Nanobody substitutions against an insect single-stranded DNA-binding protein

The nanobody covered a stretch of β-strands and adjoining loops on a single-stranded DNA-binding protein from Pterygota, the winged insects. This surface offered an exposed tryptophan, small polar side chains, accessible backbone and several positive charges. All structures and effects on binding described here were computed, not measured.

Target sequence: MFSSVAKTLLRNGTYRSYCTDPSRIEKTVNSVTLLGRVGADPQRRGNEDHPVVMFSVATHSNYKYESGDWMQKTDWHRVVVFKPGLRDAVMSYLKKGQRTMITGKITYGEITDQEGKQRGTCSIIADDVIFLQS

Starting nanobody: ELQLVESGGGLVQAGGSLTVSCAASGFTISDYAMGWSRQAPGKERELVAGIYFGGYTNYADTVKGRFTISRDNAKNTLYLQMNSLKPEDTAMYYCARLEFDLDTMRPVADYWGQGTQVTVSG

Predicted starting complex, target first:
Amino acid sequence: MFSSVAKTLLRNGTYRSYCTDPSRIEKTVNSVTLLGRVGADPQRRGNEDHPVVMFSVATHSNYKYESGDWMQKTDWHRVVVFKPGLRDAVMSYLKKGQRTMITGKITYGEITDQEGKQRGTCSIIADDVIFLQS
Amino acid sequence: ELQLVESGGGLVQAGGSLTVSCAASGFTISDYAMGWSRQAPGKERELVAGIYFGGYTNYADTVKGRFTISRDNAKNTLYLQMNSLKPEDTAMYYCARLEFDLDTMRPVADYWGQGTQVTVSG
């Protein structure tokens, strides 16, 4: 048995007709997993309205030149943490040099440097941070 | 009382090899990223090699495959092995203690040594 409130909403139609269905948006995937070492102690950034914690993770690879020589490459990744509990855990327990595993997504932005030049940025927004060493 | 003291520089023929070293005191080098920078006359100082936690390394493109950075944590000493030296490698070589700058995503030095001169003759 319907309530009179439910009948009124259905007769009006305004409430139902607006709702944007999330399933109508094309699916994409943005998923990053990093296992590496922290490059600098985590830092609190942002402000009270938009708090964030940032750190870096280094990953390494070896590759062979066509000459037969082996080279090591190190890449640095900026990690950004928005989740409140995770921010606090990272600040409390993660230190430079510590091994960690990050799951999250990649994002891109721009900043203007002190000379007025725009520079592209790349960051990993963390879903989780796993502490592997003390 | 932080100190970084470089040594082992000198005159070497092109194609030759040289190792420079850096004795650190007042801090433990394994607690920091460390690096070698160089400055040639009339040029800006450039970081040519860095060694990071876990022993991982980065090199400037101009020295990749020729230079090897290493450290001995027991002796608190940093090394740079330079092979296949070229006249353009002539520079003052500085030991540096590095911090990672999250804004620029680059290592930056917060302490430098006095340097050791490397001169490569043709």

Residues were numbered sequentially along each chain, not by an antibody scheme. At the start, the binder's CDR2 loop lay along target Q72 and T74, while CDR3 reached across target W76 toward R45 and R78. Each candidate was built on the best design so far, called the template, and compared with it.

Candidate 1. Note: D103->E was expected to weaken the complex. In the template, binder D103 in CDR3 formed a salt bridge with target R45 and a backbone hydrogen bond to target R78. The glutamate variant could not be placed reliably on the target. Since the charge was unchanged, the extra methylene may have carried the carboxylate out of position. The template was kept.

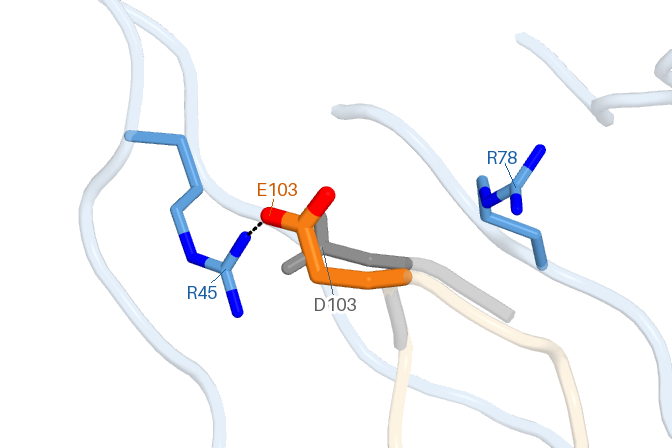
D103->E beside target R45 and R78, with the old side chain gray, the new one orange and target residues blue. Only one of the repeated predictions is pictured each time, with dashes for its possible hydrogen bonds; the text counts only contacts that most of the models share.

Candidate 2. The binder bearing D103->E/M105->L was predicted to engage the target far less tightly than the template. Binder M105 had rested against target W76, H77 and R78, and the variant's binding mode was uncertain. The loss exceeded that of D103->E alone, suggesting that branched leucine fitted this patch less well than flexible methionine. Both substitutions were dropped.

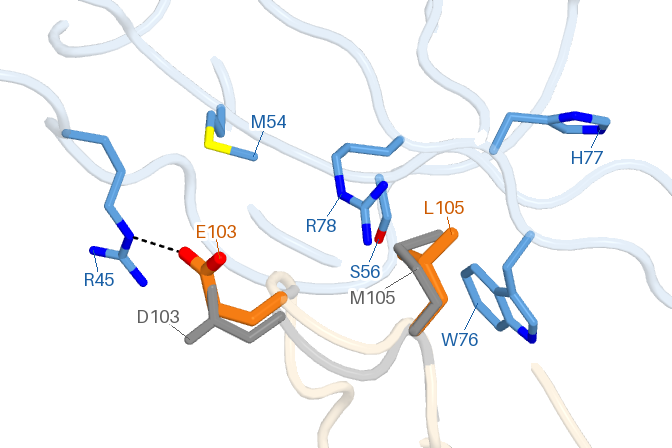
D103->E/M105->L with target R45, W76, H77 and R78.

Candidate 3. Predicted outcome of D103->V/T104->P: a strongly destabilized complex. Valine removed the charge that had paired with target R45. Binder T104 had made no lasting contact, but proline there could have distorted CDR3. No dependable structure emerged to separate these explanations, and the template stood.

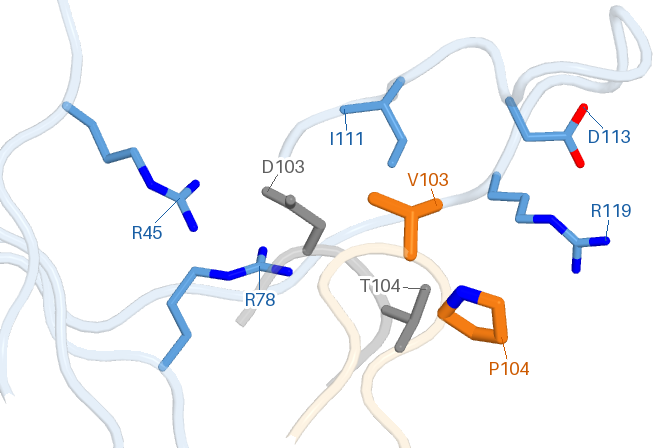
D103->V/T104->P, laid onto the template's pose, near target R45, R78 and D113.

Candidate 4. Y56->H/T57->Q, computed call: far worse. In CDR2, binder Y56 had leaned on target H60, and binder T57 had hydrogen-bonded with target Q72 and T74, partly through backbone. The variant found no convincing placement and was discarded. Threonine favors an extended backbone, so losing it may have loosened the pairing with the target strand, although the histidine could also have contributed.

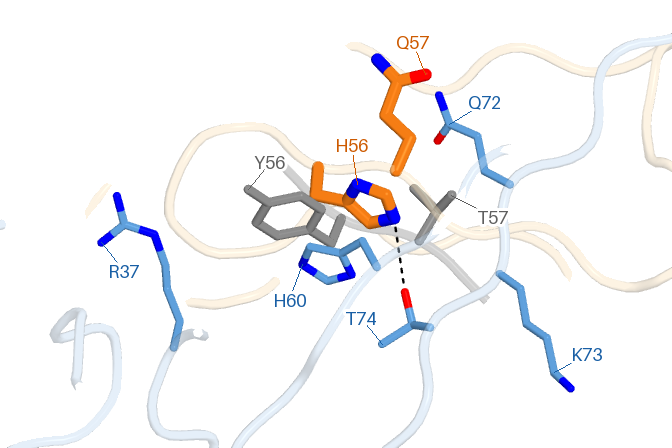
Y56->H/T57->Q with target H60, Q72 and T74.

Candidate 5. Relative to the template, F100->Y was predicted to bind far worse. Binder F100 in CDR3 had sat against target S56 and W76. Adding a single hydroxyl left the complex poorly defined, perhaps because the site had neither room nor a hydrogen-bond partner for it. Phenylalanine stayed.

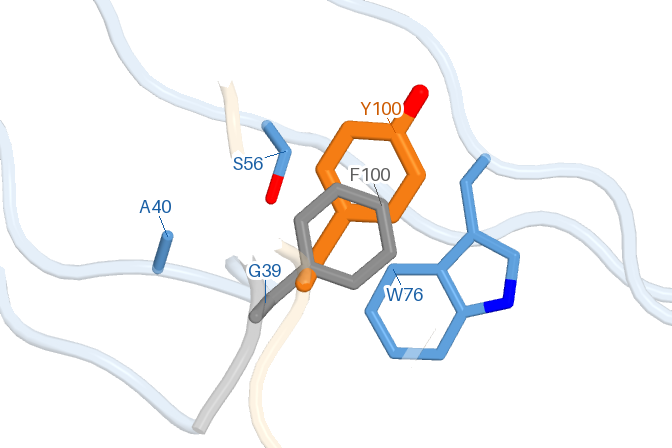
F100->Y among target G39, A40, S56 and W76.

Candidate 6. Note: D103->S was expected to weaken the complex. Serine is small and polar but cannot replace the salt bridge to target R45, and the variant had no trustworthy bound structure. Together with the glutamate result, this suggested that binder position 103 needed both negative charge and short reach. Aspartate was retained.

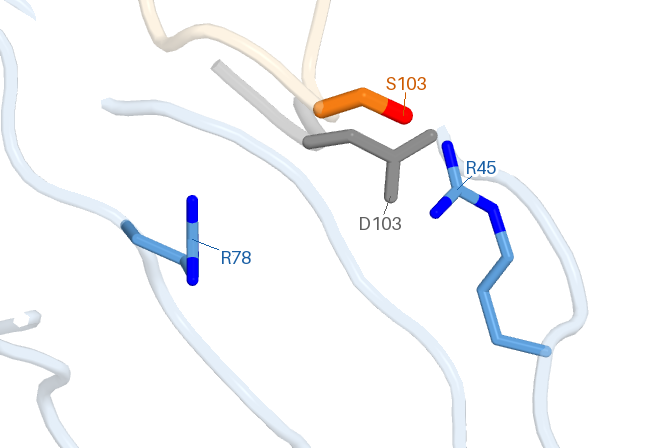
D103->S beside target R45 and R78.

Candidate 7. The binder bearing N58->E/M105->F was modelled as holding the target far less tightly than the template did. Binder N58 in CDR2 had touched target T74 and hydrogen-bonded to its backbone and side chain, while binder M105 had covered target W76 through R78. Both replacements were larger, but with the variant's placement unresolved, neither could be singled out. The pair was not carried forward.

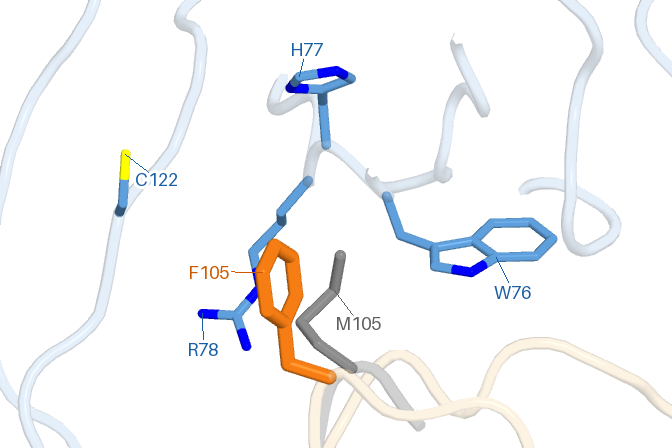
M105->F with target W76, H77, R78 and C122.

Candidate 8. Predicted outcome of N58->H/F100->L: a destabilized complex. Histidine may have been too bulky to reproduce asparagine's hydrogen bonds to target T74, and leucine removed the aromatic ring next to target W76. The model was too uncertain to confirm either idea, and the template was unchanged.

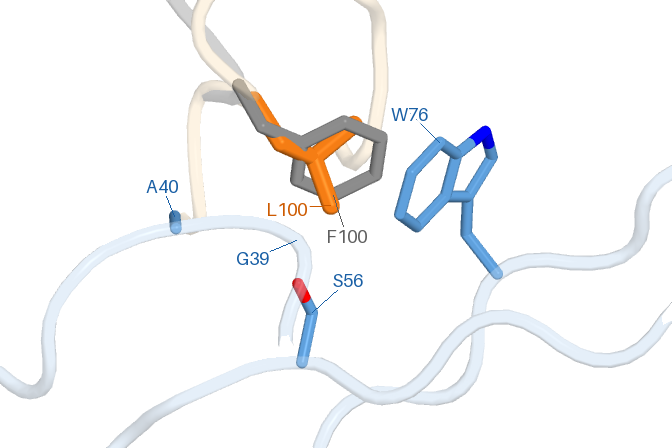
F100->L among target G39, A40, S56 and W76.

Candidate 9. N58->D/A109->P, computed call: better. Binder D58 still touched target T74 but lost asparagine's hydrogen bonds, while binder Y52 gained contact with the same threonine. Position 109 in CDR3 made no persistent contact before or after. Aspartate may have suited the positive charge of nearby target K73, or proline may have stiffened the loop; the two effects were not separated. Both substitutions entered the template.

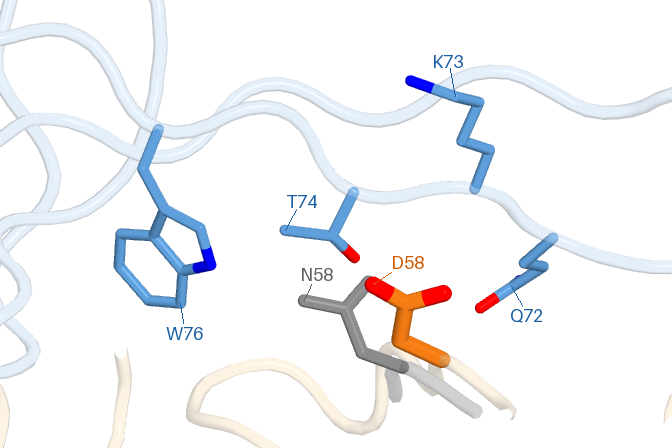
N58->D with target Q72, K73, T74 and W76.

Candidate 10. Relative to the template, Y56->G was predicted to bind better. The binder's tyrosine had rested on target H60, whereas glycine only grazed target H60, Q72 and T74, so the contacts did not explain the gain. Glycine permits backbone angles that other residues disfavor and may have relaxed the CDR2 turn. This candidate became the template.

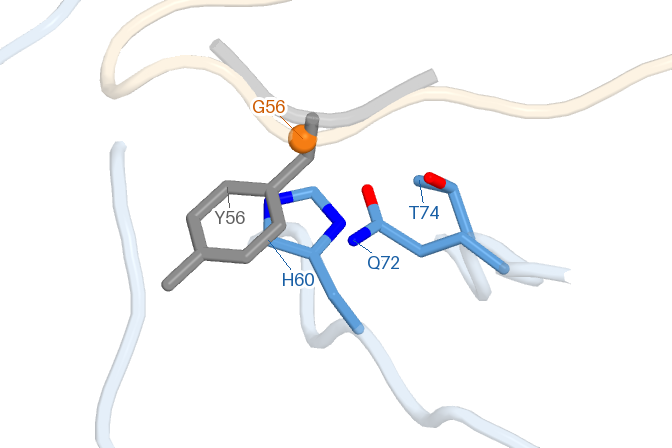
Y56->G near target H60, Q72 and T74.

Candidate 11. Note: T57->N/E99->L was expected to weaken the complex greatly. Binder N57 kept a backbone hydrogen bond to target T74, but it merely touched target Q72, where threonine had formed hydrogen bonds. In CDR3, binder E99 had made a salt bridge with target K96, and leucine offered no stable contact in return. Either loss of polar pairing could have been responsible, and both substitutions were rejected.

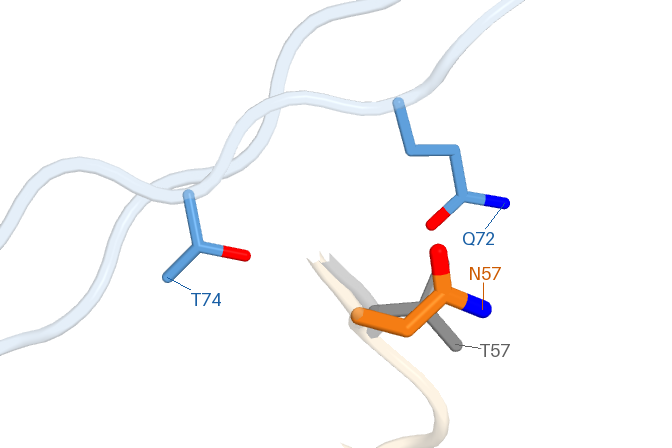
T57->N beside target Q72 and T74.

Candidate 12. The binder bearing Y59->V/F100->L was predicted to engage the target far less tightly than the template. Valine at CDR2 position 59 preserved tyrosine's contact with target M71. Binder L100 still reached target G39 and W76 but, unlike phenylalanine, missed S56. New contacts from binder L102, D103 and M105 to target M54, R78 and S56, respectively, did not compensate. Losing either aromatic ring plausibly loosened the fit, and the template was kept.

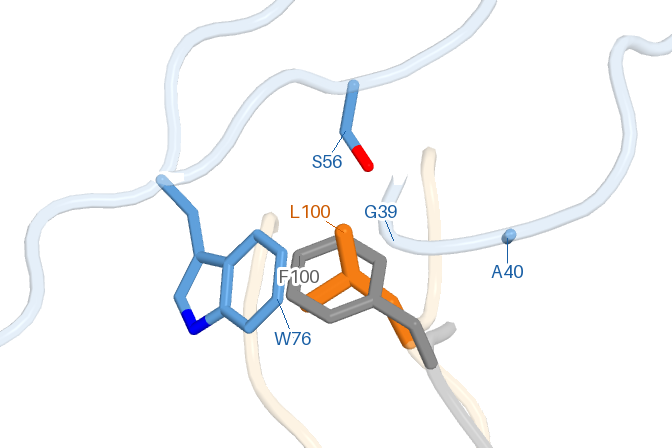
F100->L with target G39, A40, S56 and W76.

Candidate 13. Predicted outcome of T104->I/M105->F: a stabilized complex. Binder F105 kept methionine's contacts with target W76, H77 and R78 and added target S56, which binder L102 relinquished. Position 104 remained without a lasting contact. The broad ring was therefore the likelier contributor, though isoleucine could have influenced the loop's shape. The result also cast suspicion on N58->E in candidate 7. Both substitutions joined the template.

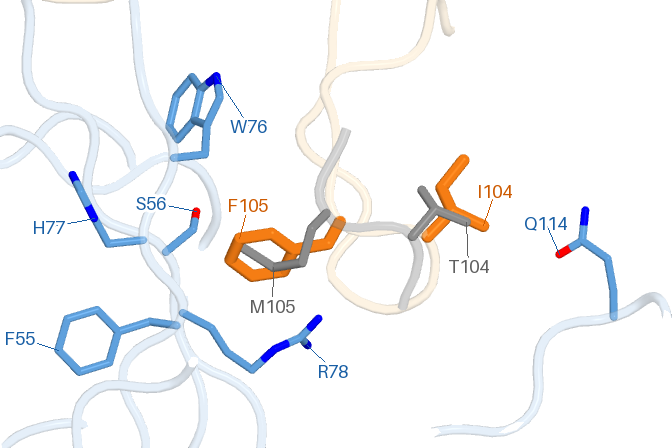
T104->I/M105->F with target S56, W76, H77 and R78.

Candidate 14. F100->L, computed call: far worse. Binder F100 had spanned target G39, S56 and W76, but leucine reached only W76, and binder D58 also lost its contact with target T74. Tested alone here, the substitution suggested that the site needed a flat ring as well as hydrophobicity. It may likewise have hurt candidates 8 and 12. The template stood.

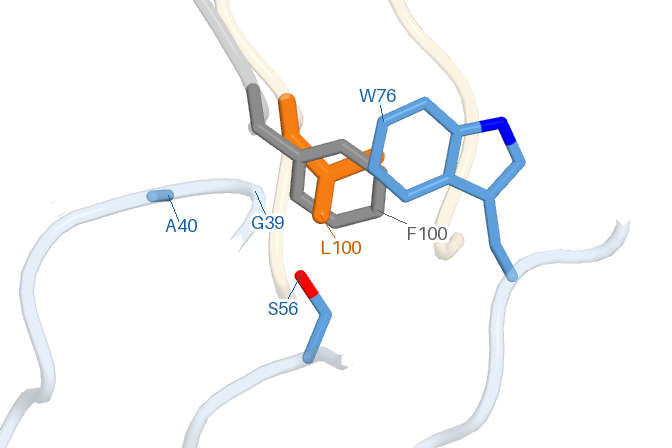
F100->L near target G39, A40, S56 and W76.

Candidate 15. Relative to the template, F105->I was predicted to bind far worse. Isoleucine held on to target W76 and R78 but lost S56 and H77. Binder L102 picked up target M54 and S56, and binder D103 gained a backbone hydrogen bond to target R78, without offsetting the loss. As with leucine earlier, a short branched side chain seemed unable to cover this patch. Phenylalanine was retained.

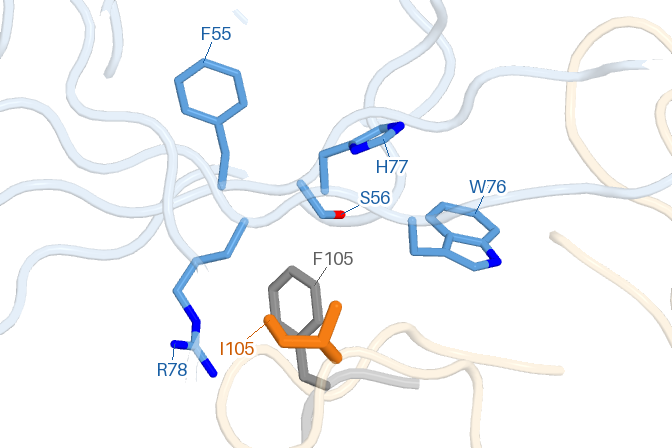
F105->I with target S56, W76, H77 and R78.

Candidate 16. Note: D58->E/P107->A was expected to weaken the complex sharply. Binder D58 had lain against target K73 and T74, whereas glutamate only brushed T74 and W76. Alanine gave up the contact between CDR3's P107 and target W76, and binder F53 lost touch with target R37. Excess length at position 58 was consistent with candidates 7 and 8, but removing the rigid proline could have mattered as much. Neither substitution was kept.

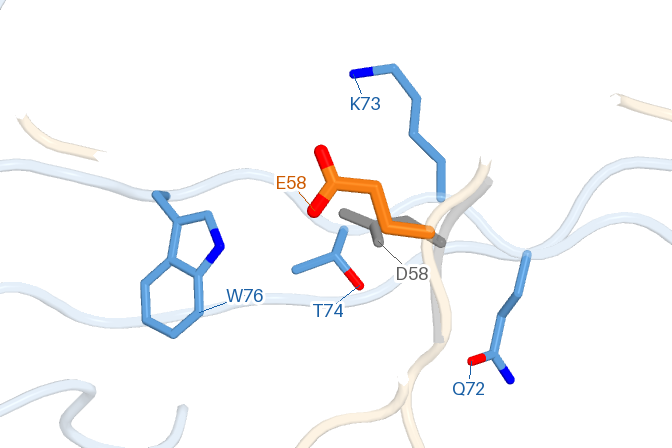
D58->E with target Q72, K73, T74 and W76.

Candidate 17. The binder bearing Y59->W/F105->K was modelled as engaging the target far less tightly than the template. Binder Y59 had contacted target M71, and binder F105 had covered target S56 and W76 through R78; the variant yielded no reliable complex. Lysine would have brought a positive charge close to target R78, and tryptophan may have crowded target M71. The template was unchanged.

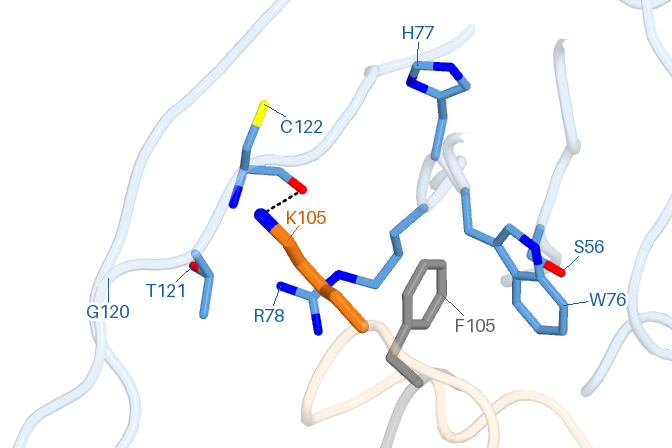
F105->K with target S56, W76, H77 and R78.

The best design overall was candidate 13, which carried Y56->G/N58->D/T104->I/M105->F/A109->P. It was predicted to bind far better than the starting nanobody, and its interface was modelled with confidence.

Final nanobody: ELQLVESGGGLVQAGGSLTVSCAASGFTISDYAMGWSRQAPGKERELVAGIYFGGGTDYADTVKGRFTISRDNAKNTLYLQMNSLKPEDTAMYYCARLEFDLDIFRPVPDYWGQGTQVTVSG

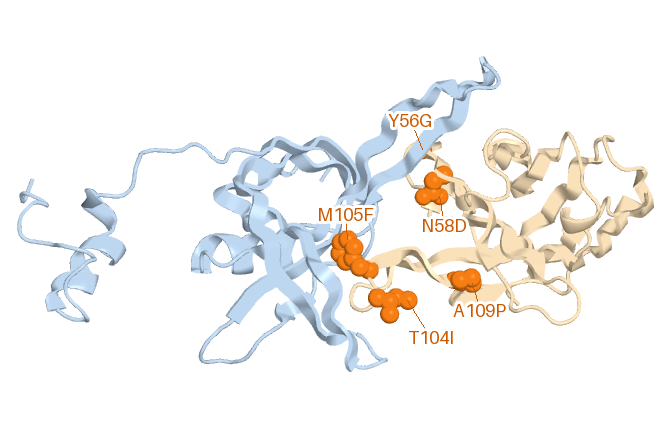
The final complex, with the target pale blue, the binder pale orange and the side chains that differ from the start as orange spheres.

The predictions favored a binder that surrounded target W76 with rings, supplied by binder Y52, F100, F105 and P107. Phenylalanine was preferred at position 100, where tyrosine and leucine each fared far worse. At 105, methionine was workable and phenylalanine appeared best, while isoleucine and the pairs containing leucine or lysine were disfavored. Around this core, acidic binder residues met basic target residues: D103 paired with R45, and E99 with K96. Lengthening or neutralizing D103 was unfavorable, whereas E99 was changed only alongside another substitution.

In CDR2, the favored arrangement kept binder T57 hydrogen-bonded to target Q72 and T74, binder F53 against target R37, K96 and G97, and binder Y59 on target M71. Glycine was preferred to tyrosine at binder position 56. A short side chain appeared to suit position 58, although that evidence, like the evidence for I104 and P109, came only from paired substitutions. Overall, the predictions argued against trading the central rings for branched aliphatic side chains, or assuming that a longer residue of the same charge would fit equally well.